The target was a bacterial VRR-NUC domain-containing protein, or possibly a single domain of it. The site recognized by the antibody Fv comprised a short strand, the helices on either side and nearby loops, offering exposed backbone, hydrophobic side chains and several charges.

Target sequence: MDKVQNIVRHADVSEKAIERYLCKVVKQLGGVCLKYSNPGATGYPDRVALMPAGVCLWFELKSKGRKVSKVQAIRIKELESIGHAVYVCDSKESINTVFSELRYDI

Starting Fv: VH: QVQLVQSGAEVKKPGSSVKVSCKASGGDFGNAGFHWVRQAPGQGLEWIGRIIAWYDSINYNQKFKGRATITADKSTSTAYMELSSLRSEDTAVYYCARSTPPPAMGIKYWGQGTLVTVSS VL: QIQLTQSPSSLSASVGDRVTITCSASSSILNVYWYQQKPGKAPKAWIIYTNKLESGVPSRFSGSGSGTDYTLTISSLQPEDFATYYCQQAYGALFTFGGGTKVEIK

This is the structural model for those sequences.
């Protein structure tokens, strides 16, 4: 029980820690980090970062070693095909890289 | 720093294929758009296609569909472009290039180019 | 597929001249991106999002436009501005380059 709970908690905390870090960075940059949930259509990214000047960024968050699922890939490609920015991040470092390349100071 | 290093020049016969590689260092390989752009002697830039490796999002210029194959290997941080059924008109410098996400943004980083010469 | 038409295809001007390059799209687009290319070199990103200069680009360069019509302007041409300039768009995740404008110094 402890081993199984620890594995589940570790995976949840790791992804939760990445999500928490994303929201911290978005807030520091003057944005709003919203959780997205759509019971009628699964696989959309977990977070929508609404940045200053009307910029909208989508984030799919993964714990390290996890892959984008087939359904998630379909949804991300749909968003991409109509011009929306979607990022997959599996670490604090990958989040930092994304915002640095977007020319934010973090 | 993001750096893109391409494979060396190639001389090919008509009807053959060429595969050009692009090794990336620095940056977020998986989220980046990796583009292939060619430039024939004395001519302008021509976009071939783009891949985003995290979810295999591949888009081609319609002109090259059926002849160009773009792939990426995240484990080696390497993008590839293969062009088949080569003709003399395919003689060009082939650039690997990297956009920052999202794909609607312009291309910021360019490889050194790979000269592909197609002659009999 | 959206076509970009650059005008002029080449021009020759004196140091200090004001130079304007146009990029016209076959249908409305959101932004253009400009590249500078010198002979024997890979292109360099020059102006992004229509009017934002890349790092290290001199302030004599500017970009403007909307809809189908976009411009790159050099307010006072310098010898180091000899190059070919390309516009590019990426609407719908399909990239298109203009034909280029070669700028020569008299």
């Amino acid at each position: 029980m402890d081993k199984v709970q620890n594995i589940v908690r570790h995976a949840d905390v790791s992804e939760k820690a990445i999500e928490r870090y994303l929201c911290k960075v978005v807030k520091q940059l003057g944005g709003v980090c919203l959780k997205y949930s759509n019971p009628g259509a699964t696989g959309y990214p977990d977070r929508v970062a609404l940045m200053p000047a009307g910029v909208c960024l989508w984030f799919e968050l993964k714990s390290k070693g996890r892959k984008v699922s087939k359904v998630q890939a379909i949804r991300i490609k749909e968003l991409e095909s109509i011009g929306h920015a979607v990022y997959v991040c599996d670490s604090k470092e990958s989040i930092n890289t994304v915002f640095s390349e977007l020319r934010y100071d973090i | 720093q993001v750096q893109l290093v391409q494979s060396g020049a190639e001389v090919k016969k008509p009807g053959s294929s060429v595969k050009v590689s692009c090794k990336a260092s620095g940056g977020d390989f998986g989220n980046a758009g990796f583009h292939w752009v060619r430039q024939a002697p004395g001519q302008g830039l021509e976009w071939i296609g783009r891949i985003i490796a995290w979810y295999d999002s591949i888009n081609y210029n319609q002109k090259f569909k059926g002849r160009a194959t773009i792939t990426a290997d995240k484990s080696t941080s390497t993008a590839y472009m293969e062009l088949s059924s080569l003709r003399s008109e395919d003689t060009a410098v082939y650039y690997c290039a990297r956009s920052t996400p999202p794909p609607a943004m312009g291309i910021k980083y360019w490889g050194q180019g790979t000269l592909v010469t197609v002659s009999s | 597929q959206i076509q970009l038409t650059q005008s002029p295809s080449s021009l020759s001007a004196s140091v200090g001249d004001r130079v304007t390059i146009t990029c016209s799209a076959s249908s409305s687009i959101l932004n253009v991106y400009w590249y500078q290319q010198k002979p024997g070199k890979a292109p360099k990103a020059w102006i992004i999002y229509t009017n934002k200069l890349e790092s290290g680009v001199p302030s004599r360069f500017s970009g403007s436009g909307s809809g189908t019509d976009y411009t790159l302007t050099i307010s006072s041409l310098q010898p180091e501005d000899f190059a070919t300039y390309y516009c590019q768009q990426a609407y719908g995740a399909l990239f298109t380059f203009g034909g280029g404008t070669k700028v020569e110094i008299k």

All structures and binding effects described here came from a structure prediction model, not from experiments. Numbering runs sequentially along each chain rather than by an antibody scheme. Binder residues are marked VH or VL, and unmarked residues belong to the target.

In the starting complex, VH Asn31, VH Trp54, VH Tyr55 and VH Pro101 gathered around the target strand at Tyr87 and Val88. Salt bridges joined VH Arg50 to Glu80, VH Arg98 to Glu101 and VL Glu54 to Arg103. Each step was made on the best design so far and compared with it.

## Step 1: VL G92D

VL Gly92 in CDR-L3 only grazed target Ser81. Replacing it with aspartate was favored by the calculation, and the substitution was carried forward. The aspartate made no lasting target contact. Elsewhere, VH Trp54 gained a hydrogen bond to the Val88 backbone, while VH Asp28 lost its packing against Thr97, so any benefit was probably indirect.

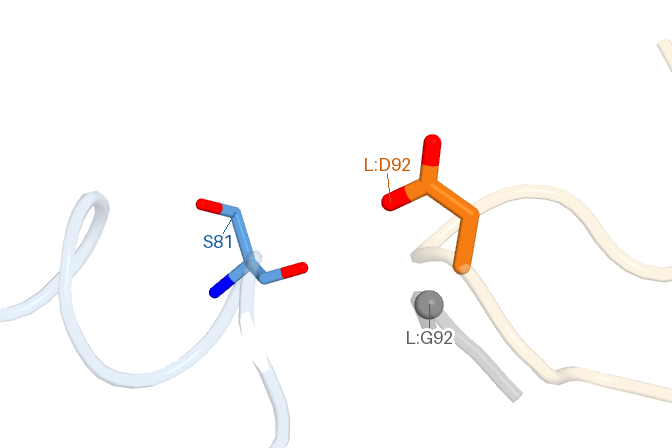
VL G92D beside target Ser81, with the old residue in gray, the new in orange and the target in blue. Each close-up shows one of several predicted models, with close polar atoms joined by dashes; the text goes by what most predictions agree on, which may be fewer bonds.

## Step 2: VH R50L

Leucine replaced VH Arg50, the CDR-H2 residue paired with target Glu80. Predicted affinity was far lower, and arginine was kept. The model could no longer place the Fv with confidence. Leucine is shorter and uncharged, so the missing salt bridge was the likely cause.

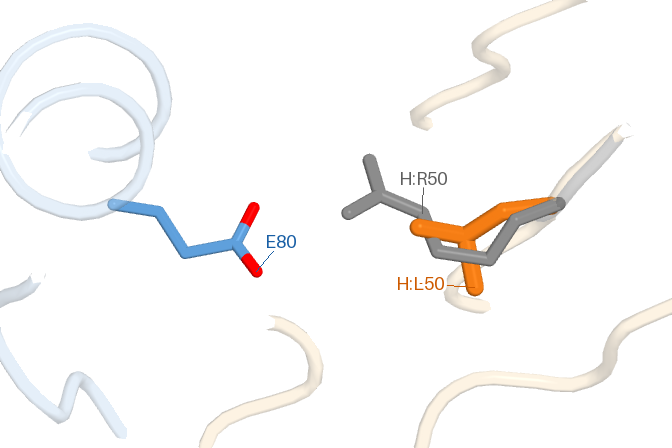
VH R50L overlaid on the earlier design's pose, with target Glu80.

## Step 3: VH P102W

VH Pro102 in CDR-H3, which rested against target Tyr87, became tryptophan. Predicted binding was essentially unchanged, and the substitution was not adopted. The tryptophan lay against Gly83, His84 and Ala85, and its backbone hydrogen-bonded to Tyr87. The cost of accommodating a bulky ring may have offset these contacts.

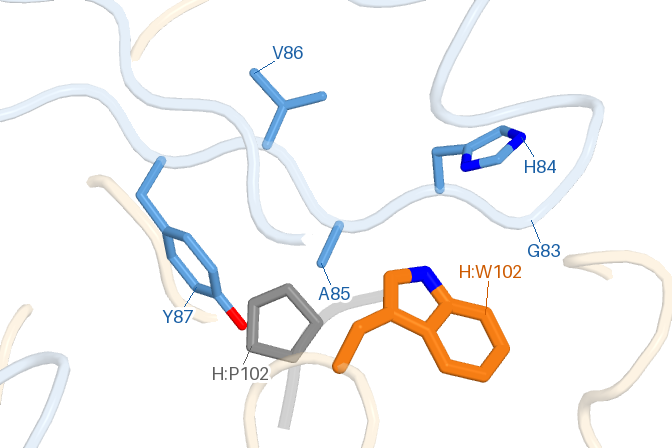
VH P102W with the target segment from Gly83 to Tyr87.

## Step 4: VH R98G

At the base of CDR-H3, VH Arg98 formed a salt bridge with target Glu101. With glycine there, the Fv was predicted to bind much more weakly, so the variant was set aside. No reliable binding arrangement emerged. Removing the side chain eliminated the charge pair and may also have loosened the loop.

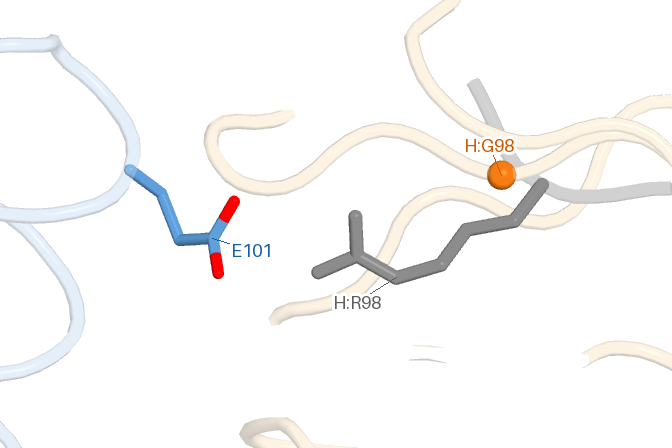
VH R98G with target Glu101.

## Step 5: VH P102G

VH Pro102, still lying against Tyr87, was changed to glycine. This was predicted to improve binding and became part of the best design so far. A backbone hydrogen bond to Tyr87 took the place of the packing. Unlike proline, glycine has a backbone NH to donate. Tryptophan had also made such a bond without a net gain, suggesting that glycine's small size or conformational freedom mattered too.

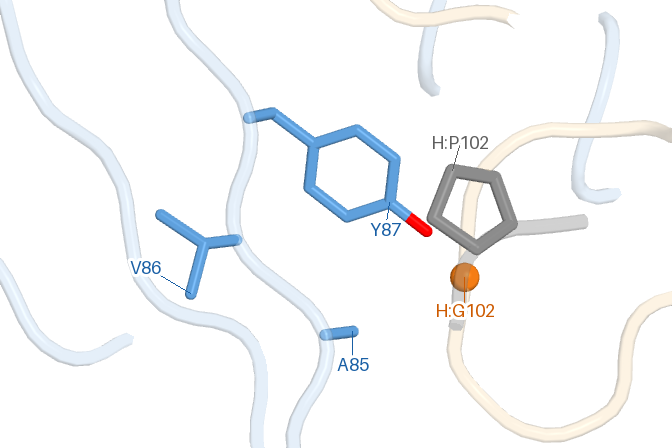
VH P102G with target Ala85, Val86 and Tyr87.

## Step 6: VH G27R

Arginine was introduced at VH Gly27 in CDR-H1, which lightly brushed target Thr97 and Glu101. The calculation disfavored it, and glycine stayed. The arginine did form a salt bridge with Glu93, so the contacts alone did not explain the loss. Perhaps the loop needed a backbone shape more accessible to glycine.

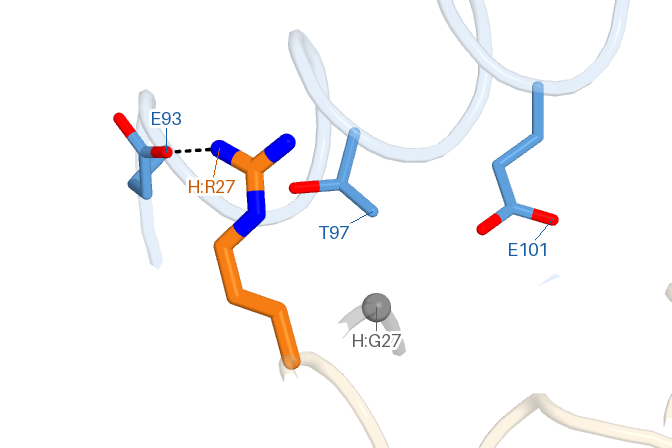
VH G27R with target Glu93, Thr97 and Glu101.

## Step 7: VH D28Q

At this stage, VH Asp28 touched target Thr97 and hydrogen-bonded through its backbone to Glu101. Glutamine in its place was predicted to impair binding severely and was not retained. It packed against Ser94 and Thr97 and bonded to the Ser94 backbone, but the bond to Glu101 was gone. The longer, neutral side chain may have drawn CDR-H1 into a less suitable position.

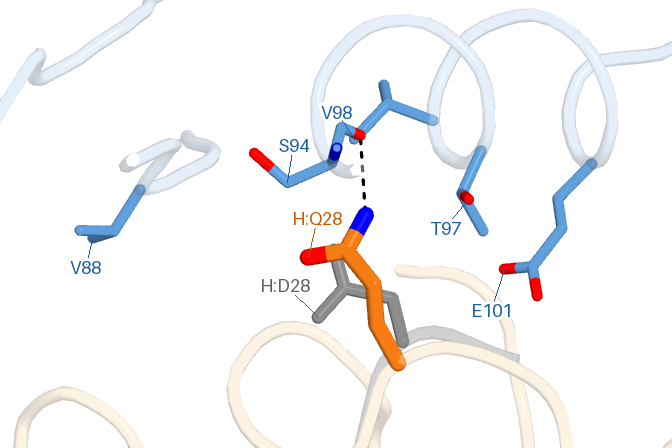
VH D28Q with target residues including Ser94, Thr97 and Glu101.

## Step 8: VH T100A

VH Thr100 in CDR-H3, in marginal contact with target Glu101, was trimmed to alanine. The calculation was indifferent, leaving the best design so far as it was. Alanine made similarly faint contact, which suggested that the threonine hydroxyl contributed little.

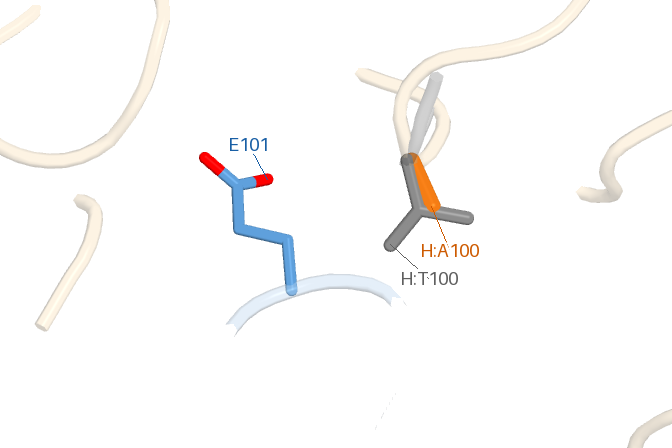
VH T100A with target Glu101.

## Step 9: VL A93N

VL Ala93 in CDR-L3 had no consistent contact with the target. The asparagine variant was predicted to bind more tightly and was carried forward. Its side chain just reached Glu80 and Ser81. A longer, polar group plausibly suited this polar helix end, although such light contact was only a partial explanation.

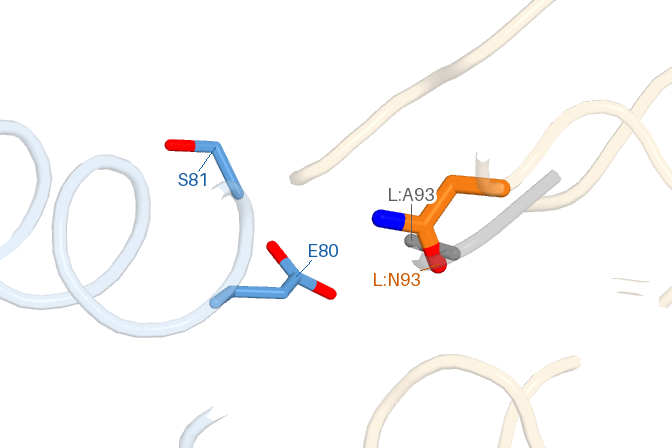
VL A93N with target Glu80 and Ser81.

## Step 10: VH T100L and VH A104R

Two CDR-H3 residues changed together: VH Thr100 to leucine and VH Ala104 to arginine. Neither old residue steadily touched the target in the best design so far. Predicted affinity was higher, and both substitutions were kept.

The leucine packed against Glu101 and the arginine against Gly83, while VH Tyr55 lost its packing with Lys77. The longer side chains probably broadened the loop's contact surface, but neither was tested alone, so the gain could only be assigned to the pair.

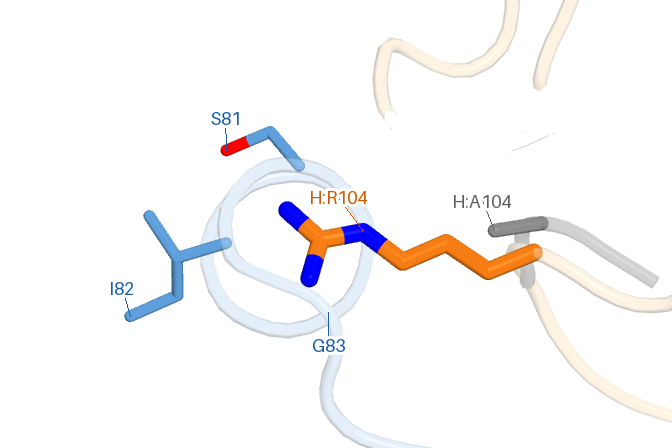
VH A104R with target Ser81, Ile82 and Gly83.

## Step 11: VH N31L

VH Asn31 in CDR-H1 sat against target Tyr87 and hydrogen-bonded to the Val88 backbone. Leucine at this position was strongly disfavored by the calculation and was discarded. The modelled complex became uncertain. Leucine resembles asparagine in size but lacks its amide, pointing to the hydrogen bond as the likely loss.

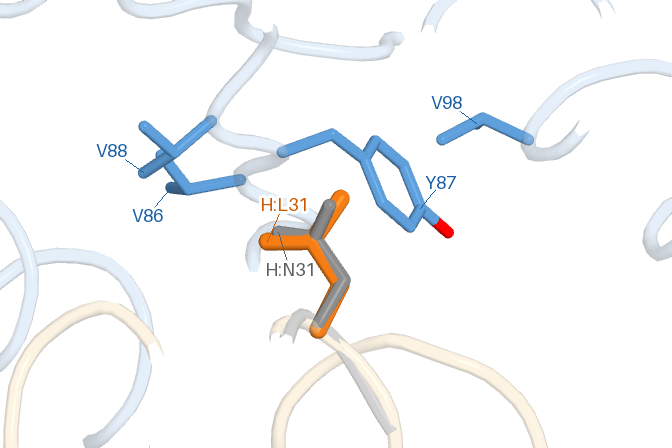
VH N31L overlaid on the earlier design's pose, with target Val86, Tyr87, Val88 and Val98.

## Step 12: VH N31V

Valine next replaced VH Asn31, the partner of Tyr87 and the Val88 backbone. Predicted affinity fell far below that of the best design so far, and asparagine remained. The model found no dependable orientation for the Fv. A smaller hydrophobic group apparently could not stand in for the amide either.

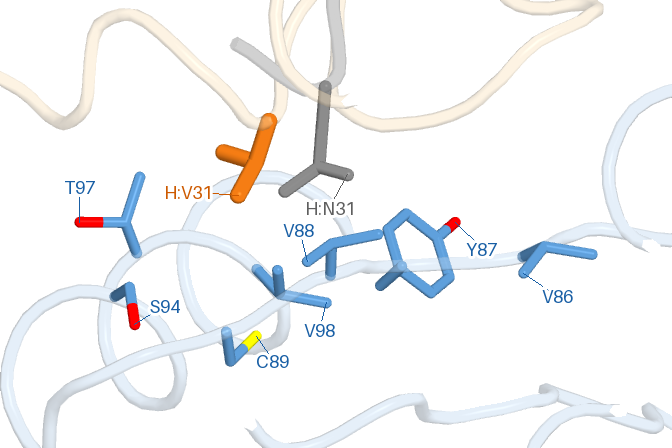
VH N31V with target residues including Tyr87, Val88, Ser94 and Val98.

## Step 13: VH P103A

VH Pro103 in CDR-H3, nestled against target Glu80, His84 and Ala85, became alanine. The variant was predicted to bind about equally well, and proline was retained. Alanine preserved only the Glu80 contact, implying that the ring and its additional packing were not essential here.

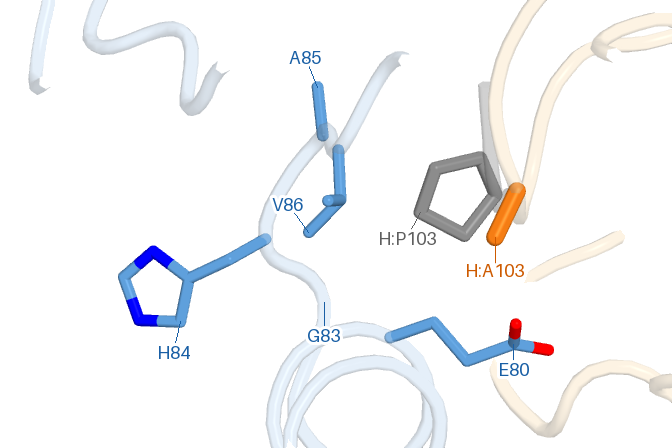
VH P103A with target residues including Glu80, His84 and Ala85.

## Step 14: VH N31I

Isoleucine was substituted for VH Asn31, where the amide met Tyr87 and the Val88 backbone. It was predicted to impair binding greatly and was dropped. The Fv's placement was too uncertain to interpret. Leucine, valine and isoleucine differ in shape, but none has a side chain that can hydrogen-bond, the simplest explanation for their shared outcome.

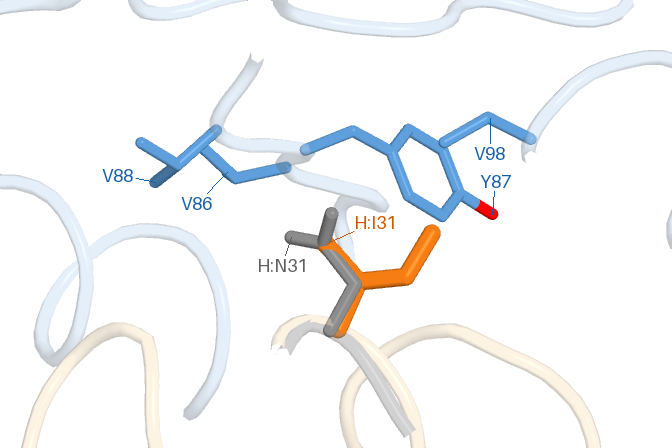
VH N31I overlaid on the earlier design's pose, with target Val86, Tyr87, Val88 and Val98.

## Step 15: VH P101G

VH Pro101 in CDR-H3 packed against target Tyr87 and Glu101, with its backbone hydrogen-bonded to Tyr87. Changing it to glycine gave much lower predicted affinity, so proline stayed. The hydrogen bond survived, but the packing disappeared. New contacts from VH Leu100 to Leu102 and from VH Pro103 to Gly83 did not compensate. The ring probably supplied both a close fit and loop rigidity.

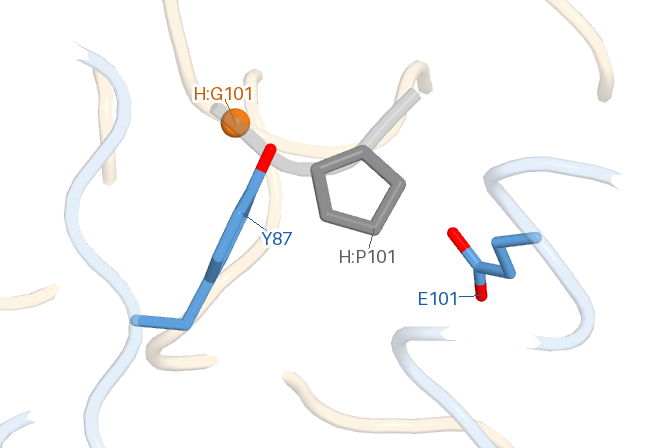
VH P101G with target Tyr87 and Glu101.

## The resulting design

The best design overall came from step 10. It carried VL G92D and A93N together with VH T100L, P102G and A104R. It was predicted to bind far more tightly than the starting Fv, with a confidently modelled interface in which VL Asn93 hydrogen-bonded to the Glu80 backbone.

Final Fv: VH: QVQLVQSGAEVKKPGSSVKVSCKASGGDFGNAGFHWVRQAPGQGLEWIGRIIAWYDSINYNQKFKGRATITADKSTSTAYMELSSLRSEDTAVYYCARSLPGPRMGIKYWGQGTLVTVSS VL: QIQLTQSPSSLSASVGDRVTITCSASSSILNVYWYQQKPGKAPKAWIIYTNKLESGVPSRFSGSGSGTDYTLTISSLQPEDFATYYCQQAYDNLFTFGGGTKVEIK

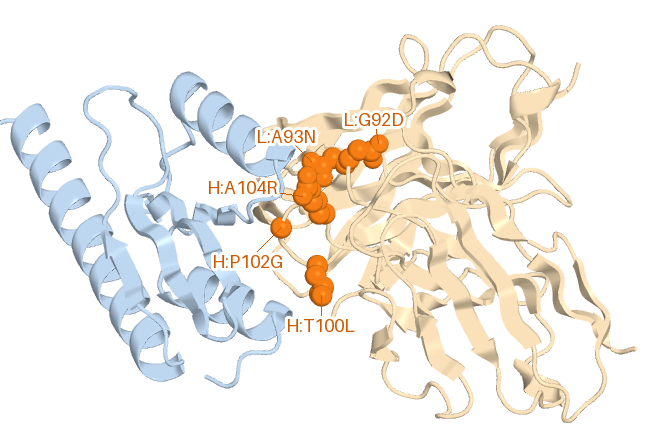
The final complex, with the target in pale blue, the binder in pale orange and side chains that differ from the start as orange spheres.

## What this target wants from a binder

The predictions favored a binder that engaged the target strand and paired with a glutamate on each flanking helix. That meant a hydrogen-bonding amide at VH 31 for the Val88 backbone, proline at VH 101 against Tyr87, and arginines at VH 50 and VH 98 for Glu80 and Glu101. The aromatic VH Trp54 and VH Tyr55 also covered Val88, although neither was varied.

Around this core, the calculation preferred glycine at VH 27 and VH 102, aspartate at VH 28 and VL 92, asparagine at VL 93, and the combination of VH Leu100 with VH Arg104. Alanine was tolerated at VH 103, and in place of threonine at VH 100.

The predictions argued against aliphatic side chains at VH 31, glutamine at VH 28, glycine at VH 101 and removal of either salt-bridging arginine. Additional contacts alone were a poor guide, and flexibility had to be judged by position: the same proline-to-glycine substitution was favored at VH 102 and strongly disfavored at VH 101.